# Minibinder variants against large ribosomal subunit protein bL12

Target, large ribosomal subunit protein bL12: MAKITSKDIIESLKEMTMLEIKDLIEAIEKEFGVSAAAPVAVAGPAAAGPANAAPSEVTVVLTSAGASKVNVIKVVREITGLGLMEAKALVDNAPSPIKEGVKMEDAEAMKKQFTDAGATVEFK

Starting minibinder: SEELRRSEENLLRQWERIDRLEQVLRRLIAEGDEEYREMIRIIRIILAILRARARRDARRYMELARQQ

The predicted pose of the binder on its target:
Amino acid sequence: MAKITSKDIIESLKEMTMLEIKDLIEAIEKEFGVSAAAPVAVAGPAAAGPANAAPSEVTVVLTSAGASKVNVIKVVREITGLGLMEAKALVDNAPSPIKEGVKMEDAEAMKKQFTDAGATVEFK
Amino acid sequence: SEELRRSEENLLRQWERIDRLEQVLRRLIAEGDEEYREMIRIIRIILAILRARARRDARRYMELARQQ
């Protein structure tokens, strides 16, 4: 029963290249079967329907980033034009308002982009 | 610039690797098998190191972006 100290592991990992780290992560994923298989039993958003009434403007709120934050970060950047680090902050701090004063048809398009990236969104 | 773009791509790759390894960790914890206890400990250490590297590289990215 070997006891591996944290210092031993840290020293070894500090010398690894990014390629070696990539190979290690891939080996771990294969061993435990956690490949990027898409969640299969995901019901689509039930009714992303508008609250109705005249065309109103809503605020698109990111409620959860889901499992793939990087994809969500890219969507936030595309929609908001924010820099990389600002978009990451919004995703990390969800629930976060993404854009205010959005017409419903544009908000629905944004919701689809976020849902395709694995996120959840609300209109307020 | 080309250097800024490469730095950004490097960060995105690092964040993606962290995300994938976090998913592995969550699955192993959820299975709760005592057999995985040491692997869970090792993965947590790997994540700590990857996160530290990503923070360092994020500071470099911000420096390059400021220079535009």

Nothing here was measured: the structures were predicted, and every statement about binding was inferred from them.

## The binder's two helices and the target's N-terminal region

The first variant combined V24L, R27A, L50S and Y61W, and was predicted to bind more weakly than its parent, the starting design. On binder helix 1, A27 lost arginine's hydrogen bond to the backbone of target G33, while L24 traded target E29 for I28. On helix 2, W61 kept tyrosine's contacts, but S50 no longer reached target I21. The shorter side chains may have cost useful contact.

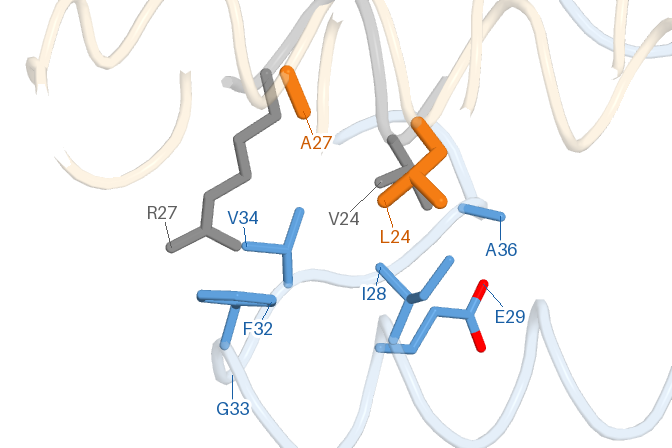
V24L and R27A near target I28, E29, G33 and V34, with old side chains gray, new ones orange and target residues blue. Only one of the repeated predictions is pictured each time, with dashes for its possible hydrogen bonds; only those that persist from model to model count as bonds in the text.

Q23E with Y36A was expected to leave affinity about the same. Binder position 23 only grazed target V34 and A67 either way. Alanine gave up the tyrosine's packing against target F32, suggesting that this contact was dispensable.

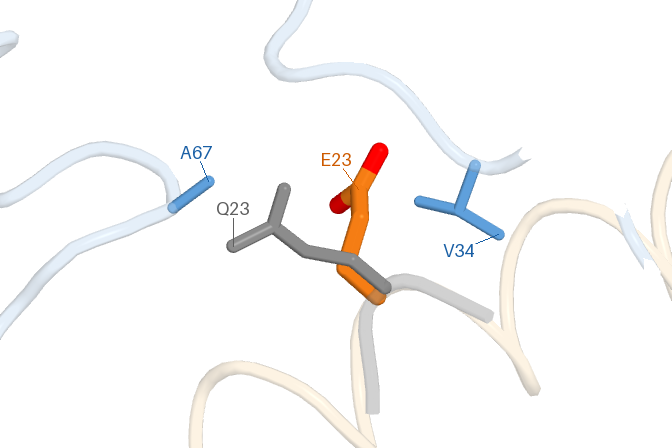
Q23E beside target V34 and A67.

Predicted binding also held steady with L28I and I45N. The pose shifted: the binder's new I28 lost target F32, and N45 lay against target I10 instead of S6 and I9. Binder M39 picked up target I28, perhaps offsetting the losses.

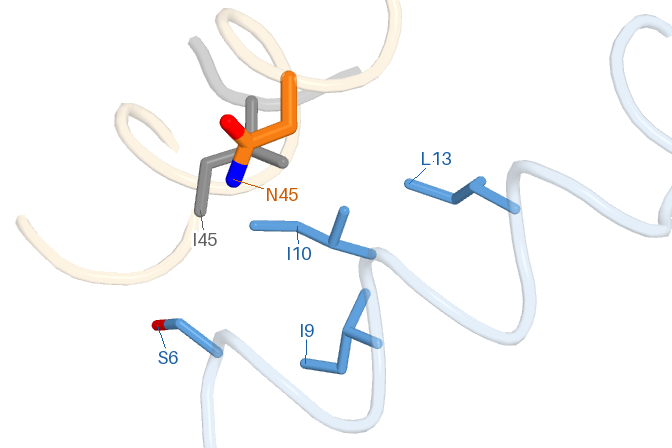
I45N with target S6, I9, I10 and L13.

Together, L28M, R41L and A58Y were predicted to destabilize the complex greatly, and the binder could not be placed reliably. Leucine could not have reproduced R41's hydrogen bond to the backbone of target I4, and tyrosine may have crowded target M85, though neither effect was isolated.

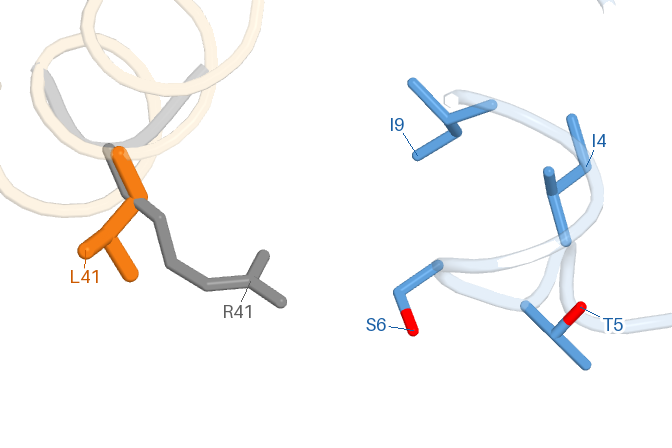
R41L near target I4, T5, S6 and I9.

R17N, D19N and M39F made little difference to expected affinity. Binder N17 still met target I25, and F39 still met target F32. At binder position 19, the hydrogen bond moved from the backbone of target K69 to that of A67. The starting design remained the parent.

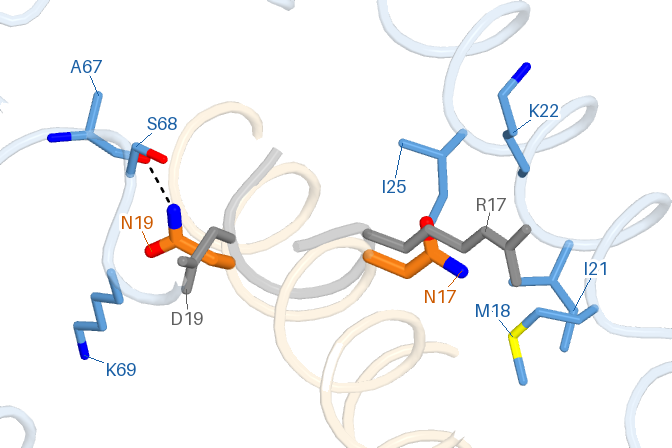
R17N and D19N near target I25, A67 and K69.

## The target's two hydrophobic patches

The variant with L12F, I46L, A58R and Y61F was predicted to bind much more weakly. In the parent, I46 rested on target L13, Y61 covered target L84 and M85, and L12 and A58 made only glancing contact. With no trustworthy pose, it was unclear whether the bulky charge at 58 or the milder substitutions mattered.

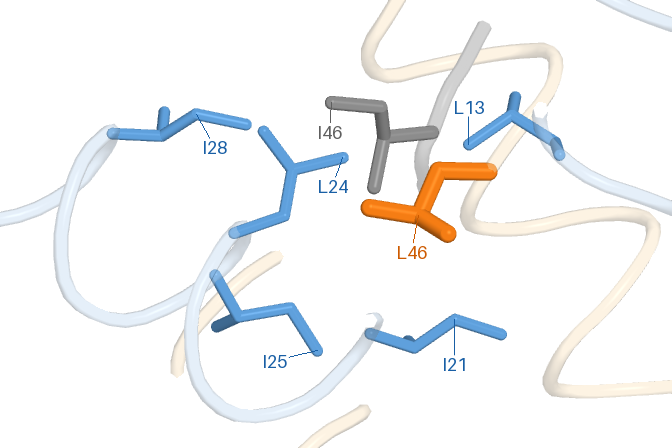
I46L among target L13, I21, L24, I25 and I28.

A sharp reduction in affinity was expected from E8Q, L11A, L21R and R53T, which also gave no dependable pose. Neutral glutamine could not keep E8's salt bridge to target R77, and threonine was probably too short for R53's hydrogen bonds to the backbone of target L13 and M16. Both leucines had provided hydrophobic contact, L11 with target L84 and L21 with target I28.

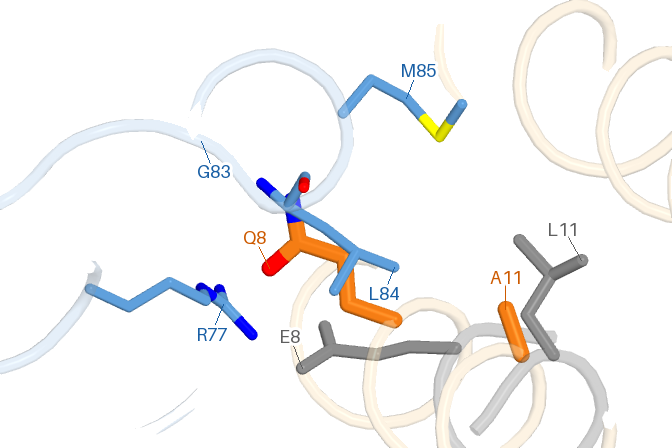
E8Q and L11A, overlaid on the parent's pose, near target R77, L84 and M85.

L12Y, Y36H and I46M were expected to enhance affinity, and this variant became the parent. Where leucine had only brushed the target, Y12 packed against its V70, K74 and L84 and hydrogen-bonded to its R77. Binder M46 kept target L13 and extended to L24 and I28, while H36 stayed on target F32. A ring with a polar tip and a long, flexible hydrophobic chain plausibly filled their sites better, though their contributions were not separated.

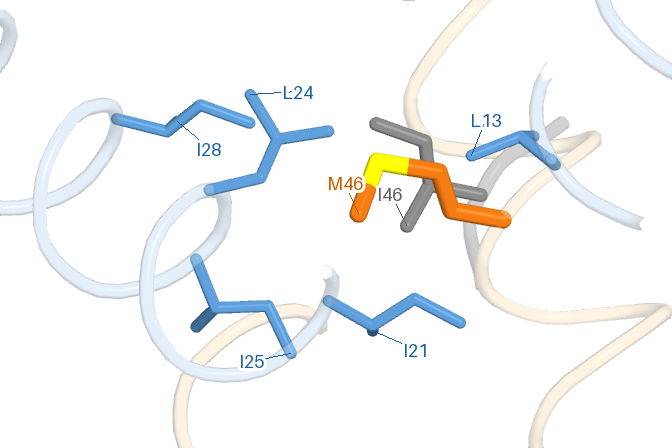
I46M with target L13, L24 and I28.

## Around target I25, F32 and V34

With Q23N and R27F, the complex was predicted to be about as stable as before. Binder N23 kept the hydrogen bond to the backbone of target A67 that Q23 made in this parent. F27 added target F32 to its contact with V34, and binder R20 gained a salt bridge to target E26, without evident benefit.

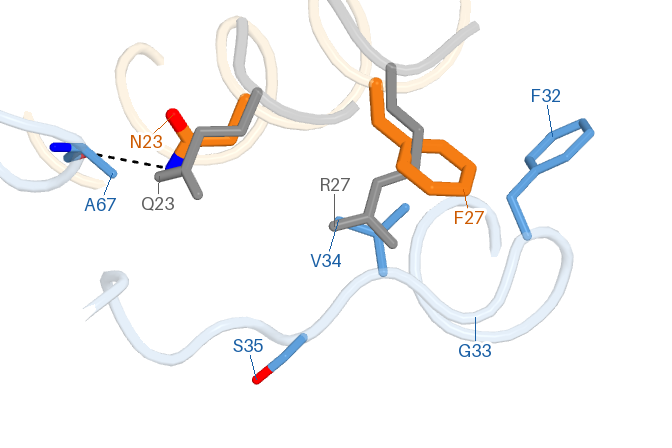
Q23N and R27F near target F32, V34 and A67.

The combination of Q14R, V24F, M39V and I42F was expected to reduce affinity. The pose moved, leaving binder R14, F24 and V39 without steady contacts and F42 on target I25 and I28 instead of I9. Binder R20 lost its salt bridge to target E29, and binder L28 left target F32. The bulky rings may not have fitted the original arrangement.

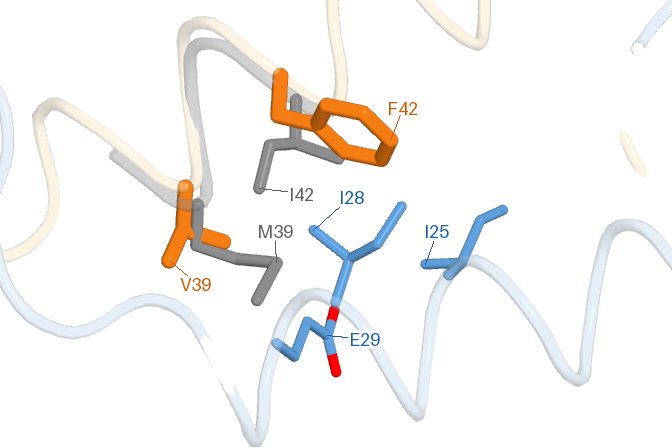
I42F and M39V near target I25, I28 and E29, with the parent laid onto the variant's pose.

L21R and I42T left predicted affinity essentially unchanged. The binder shifted, and the two more polar side chains lost their contacts with target I25 and I9, respectively. The salt bridge to target E29 went too, while binder E16 gained target V70. These contacts did not readily explain the tolerance.

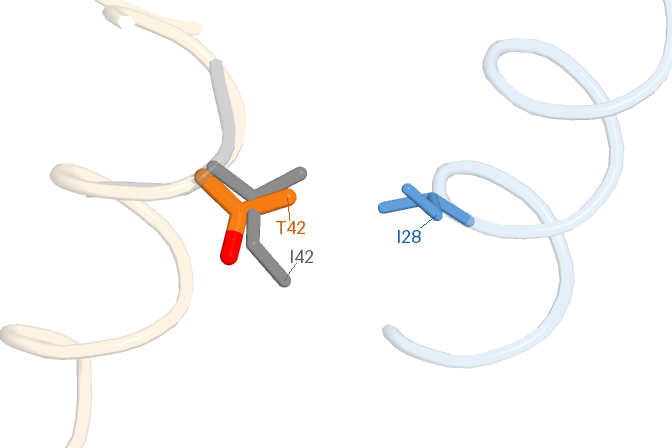
I42T near target I28, with the parent laid onto the variant's pose.

Much weaker binding was predicted for D19K, L21Q, I45V and L50T, with no credible pose. Lysine put a positive charge where D19 had bonded to the backbone of target K69. The other mutations shortened or added polarity to side chains facing target I25, I9, I10, M18 and I21, possibly eroding too much packing at once.

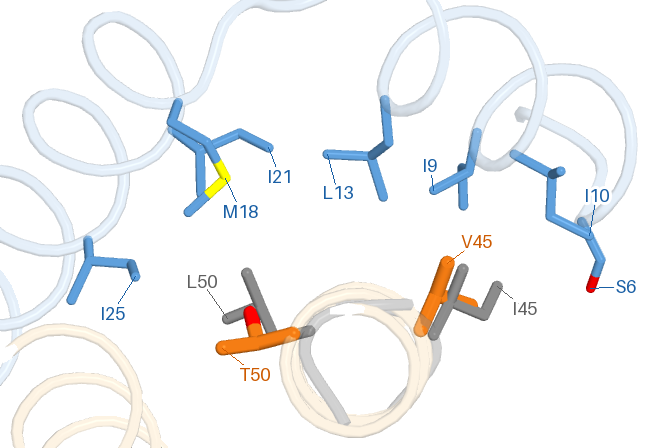
I45V and L50T, overlaid on the parent's pose, near target I9, I10, M18 and I21.

## Target backbone contacts and neighboring side chains

R17N, D19N, A48R and M62R were predicted to stabilize the complex, and all were carried forward. Binder N17 stayed on target K22 and I25, N19 bonded to the backbone of target A67 instead of K69, R62 stayed on target M85, and R48 made no lasting contact. Binder R20 gained a salt bridge to target E26, while Q23 lost its bond to target A67. Removing a positive charge beside target K22 may have helped, but both asparagines had appeared in an earlier neutral variant, so the cause remained uncertain.

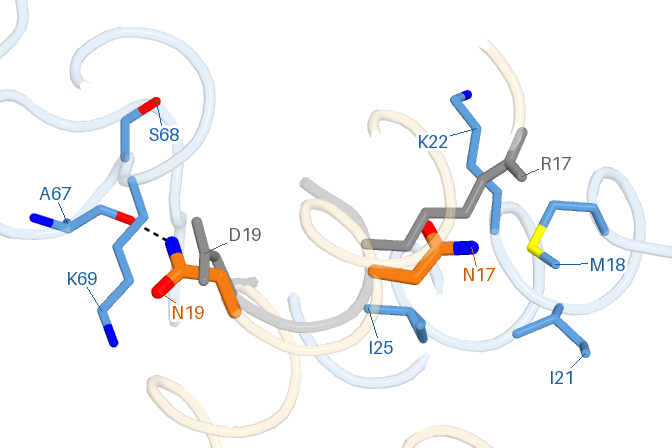
R17N and D19N with target K22, I25, A67 and K69.

E8G, E38N, R53K and Y61R were expected to reduce affinity severely, and the pose was unresolved. Glycine removed the side chain that paired with target R77 and may have loosened helix 1. The other mutations altered the binder's contacts with target K3, the backbone of target L13, and hydrophobic target L84 and M85. As before, replacing E8 and R53 together accompanied a large predicted loss.

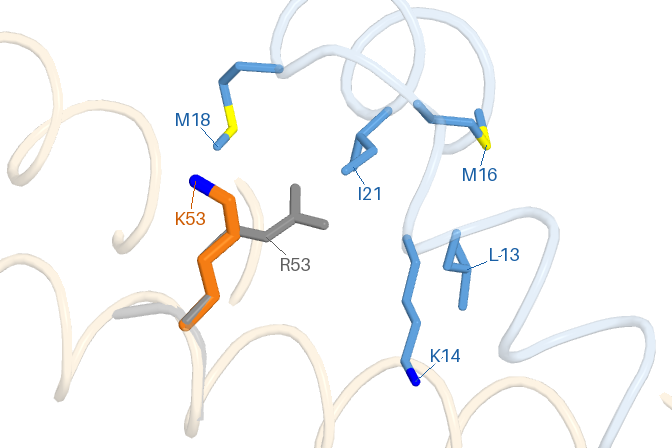
R53K, overlaid on the parent's pose, near target L13, K14 and M16.

The variant carrying Y12V, N17D, L21Y and R27M was predicted to bind far more weakly and had no reliable placement. Valine lacked both the reach and the hydroxyl that Y12 had used around target V70, K74, R77 and L84, a plausible cost. The changes facing target K22, I25 and V34 could also have contributed.

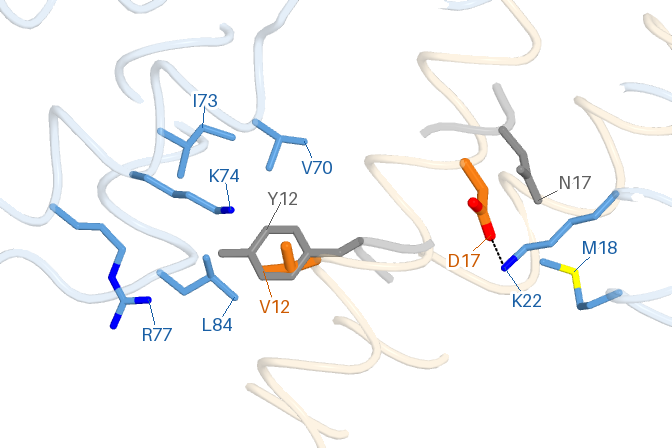
Y12V and N17D near target K22, V70, K74, R77 and L84.

Q23N with R26A was predicted to bind more tightly and became the parent. Binder N23 hydrogen-bonded to the backbone of target A67, which Q23 had only packed against, and binder N19 switched back to the backbone of target K69. Binder position 26 had no steady contact either way. The paired amides may explain the gain; when Q23N was neutral earlier, the parent's glutamine already made that bond. An indirect effect of R26A remained possible.

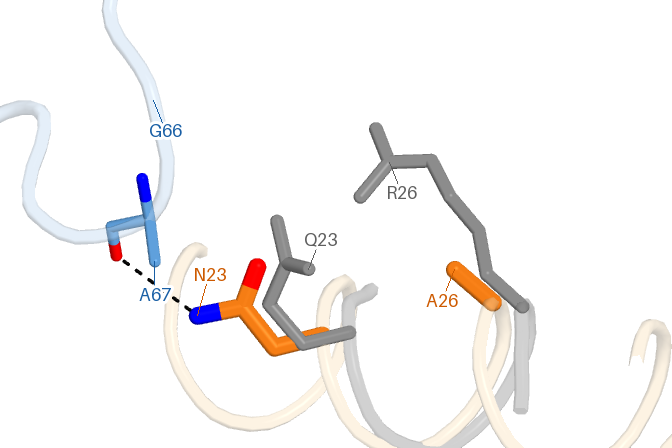
Q23N and R26A near target G66 and A67.

No appreciable change in affinity was expected from R27F, I29E and I42L. Binder F27 and L42 kept their predecessors' contacts with target V34 and I9, and binder position 29 stayed clear of the target. Binder R41 lost its hydrogen bonds to target I4 and S6, suggesting that they were not essential.

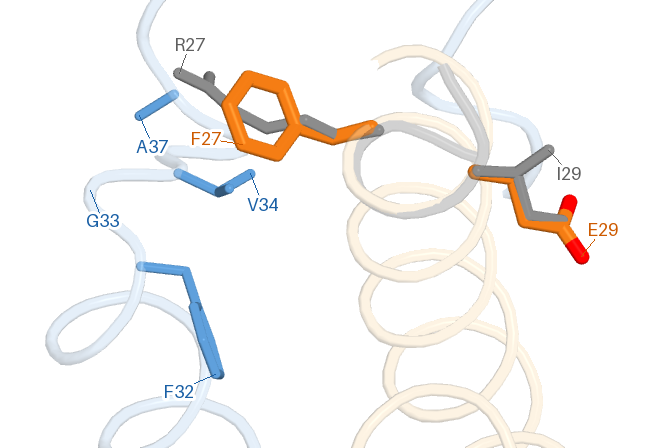
R27F and I29E near target F32, G33, V34 and A37.

E16V, L21H, R41Q and L50R were predicted to destabilize the complex. Binder V16 and H21 packed on target V70 and I25, but Q41 lost the bonds to target I4 and S6, and R50 left target I21, only skimming M18. Binder Q14 and N17 also lost their contacts. A charge at position 50 probably suited its hydrophobic surroundings poorly, although it was not tested alone.

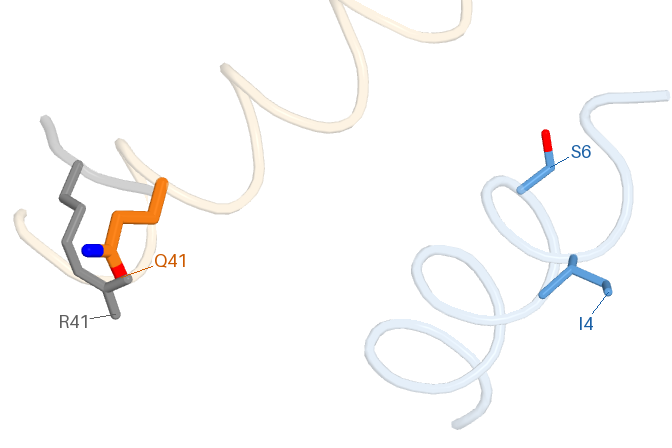
R41Q near target I4 and S6.

## What the predictions favor against bL12

The best design overall carried L12Y, R17N, D19N, Q23N, R26A, Y36H, I46M, A48R and M62R. It had a confidently modelled interface and was predicted to bind much more tightly than the starting design.

Final minibinder: SEELRRSEENLYRQWENINRLENVLARLIAEGDEEHREMIRIIRIMLRILRARARRDARRYRELARQQ

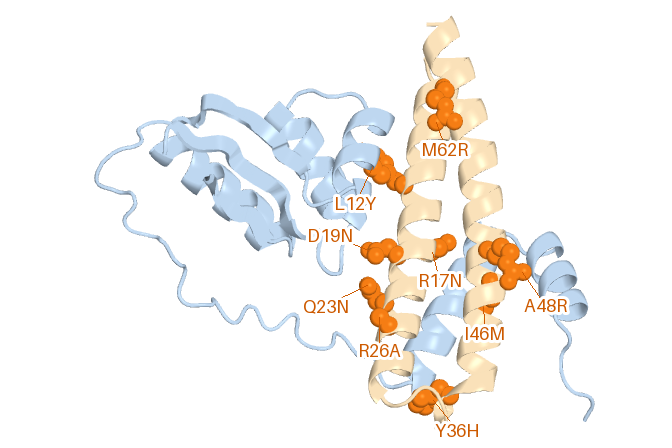
The final complex, with the target pale blue, the binder pale orange and side chains that differ from the start shown as orange spheres.

The predictions favored covering two hydrophobic patches. On the target's N-terminal helices, from I9 to I28, this meant aliphatic binder residues I45, M46, I49 and L50, with methionine reaching further than isoleucine at 46. Around target V70, I73, L84 and M85, it meant aromatic binder residues Y12, W15 and Y61, although W15, like I49, was never varied.

The favored polar partners were binder E8 and the Y12 hydroxyl for target R77, R20 for target E26 and E29, short amides at 19 and 23 for the backbone of target K69 and A67, and R53 for the backbone of target L13. Binder positions 27, 36 and 42 tolerated several kinds of side chain.

The predictions argued against polar residues at binder position 50, larger ones at 24 or 58, shrinking Y12, and replacing E8, R53 or Y61. Each of those changes came with other mutations, so these cautions apply most firmly to the combinations tried.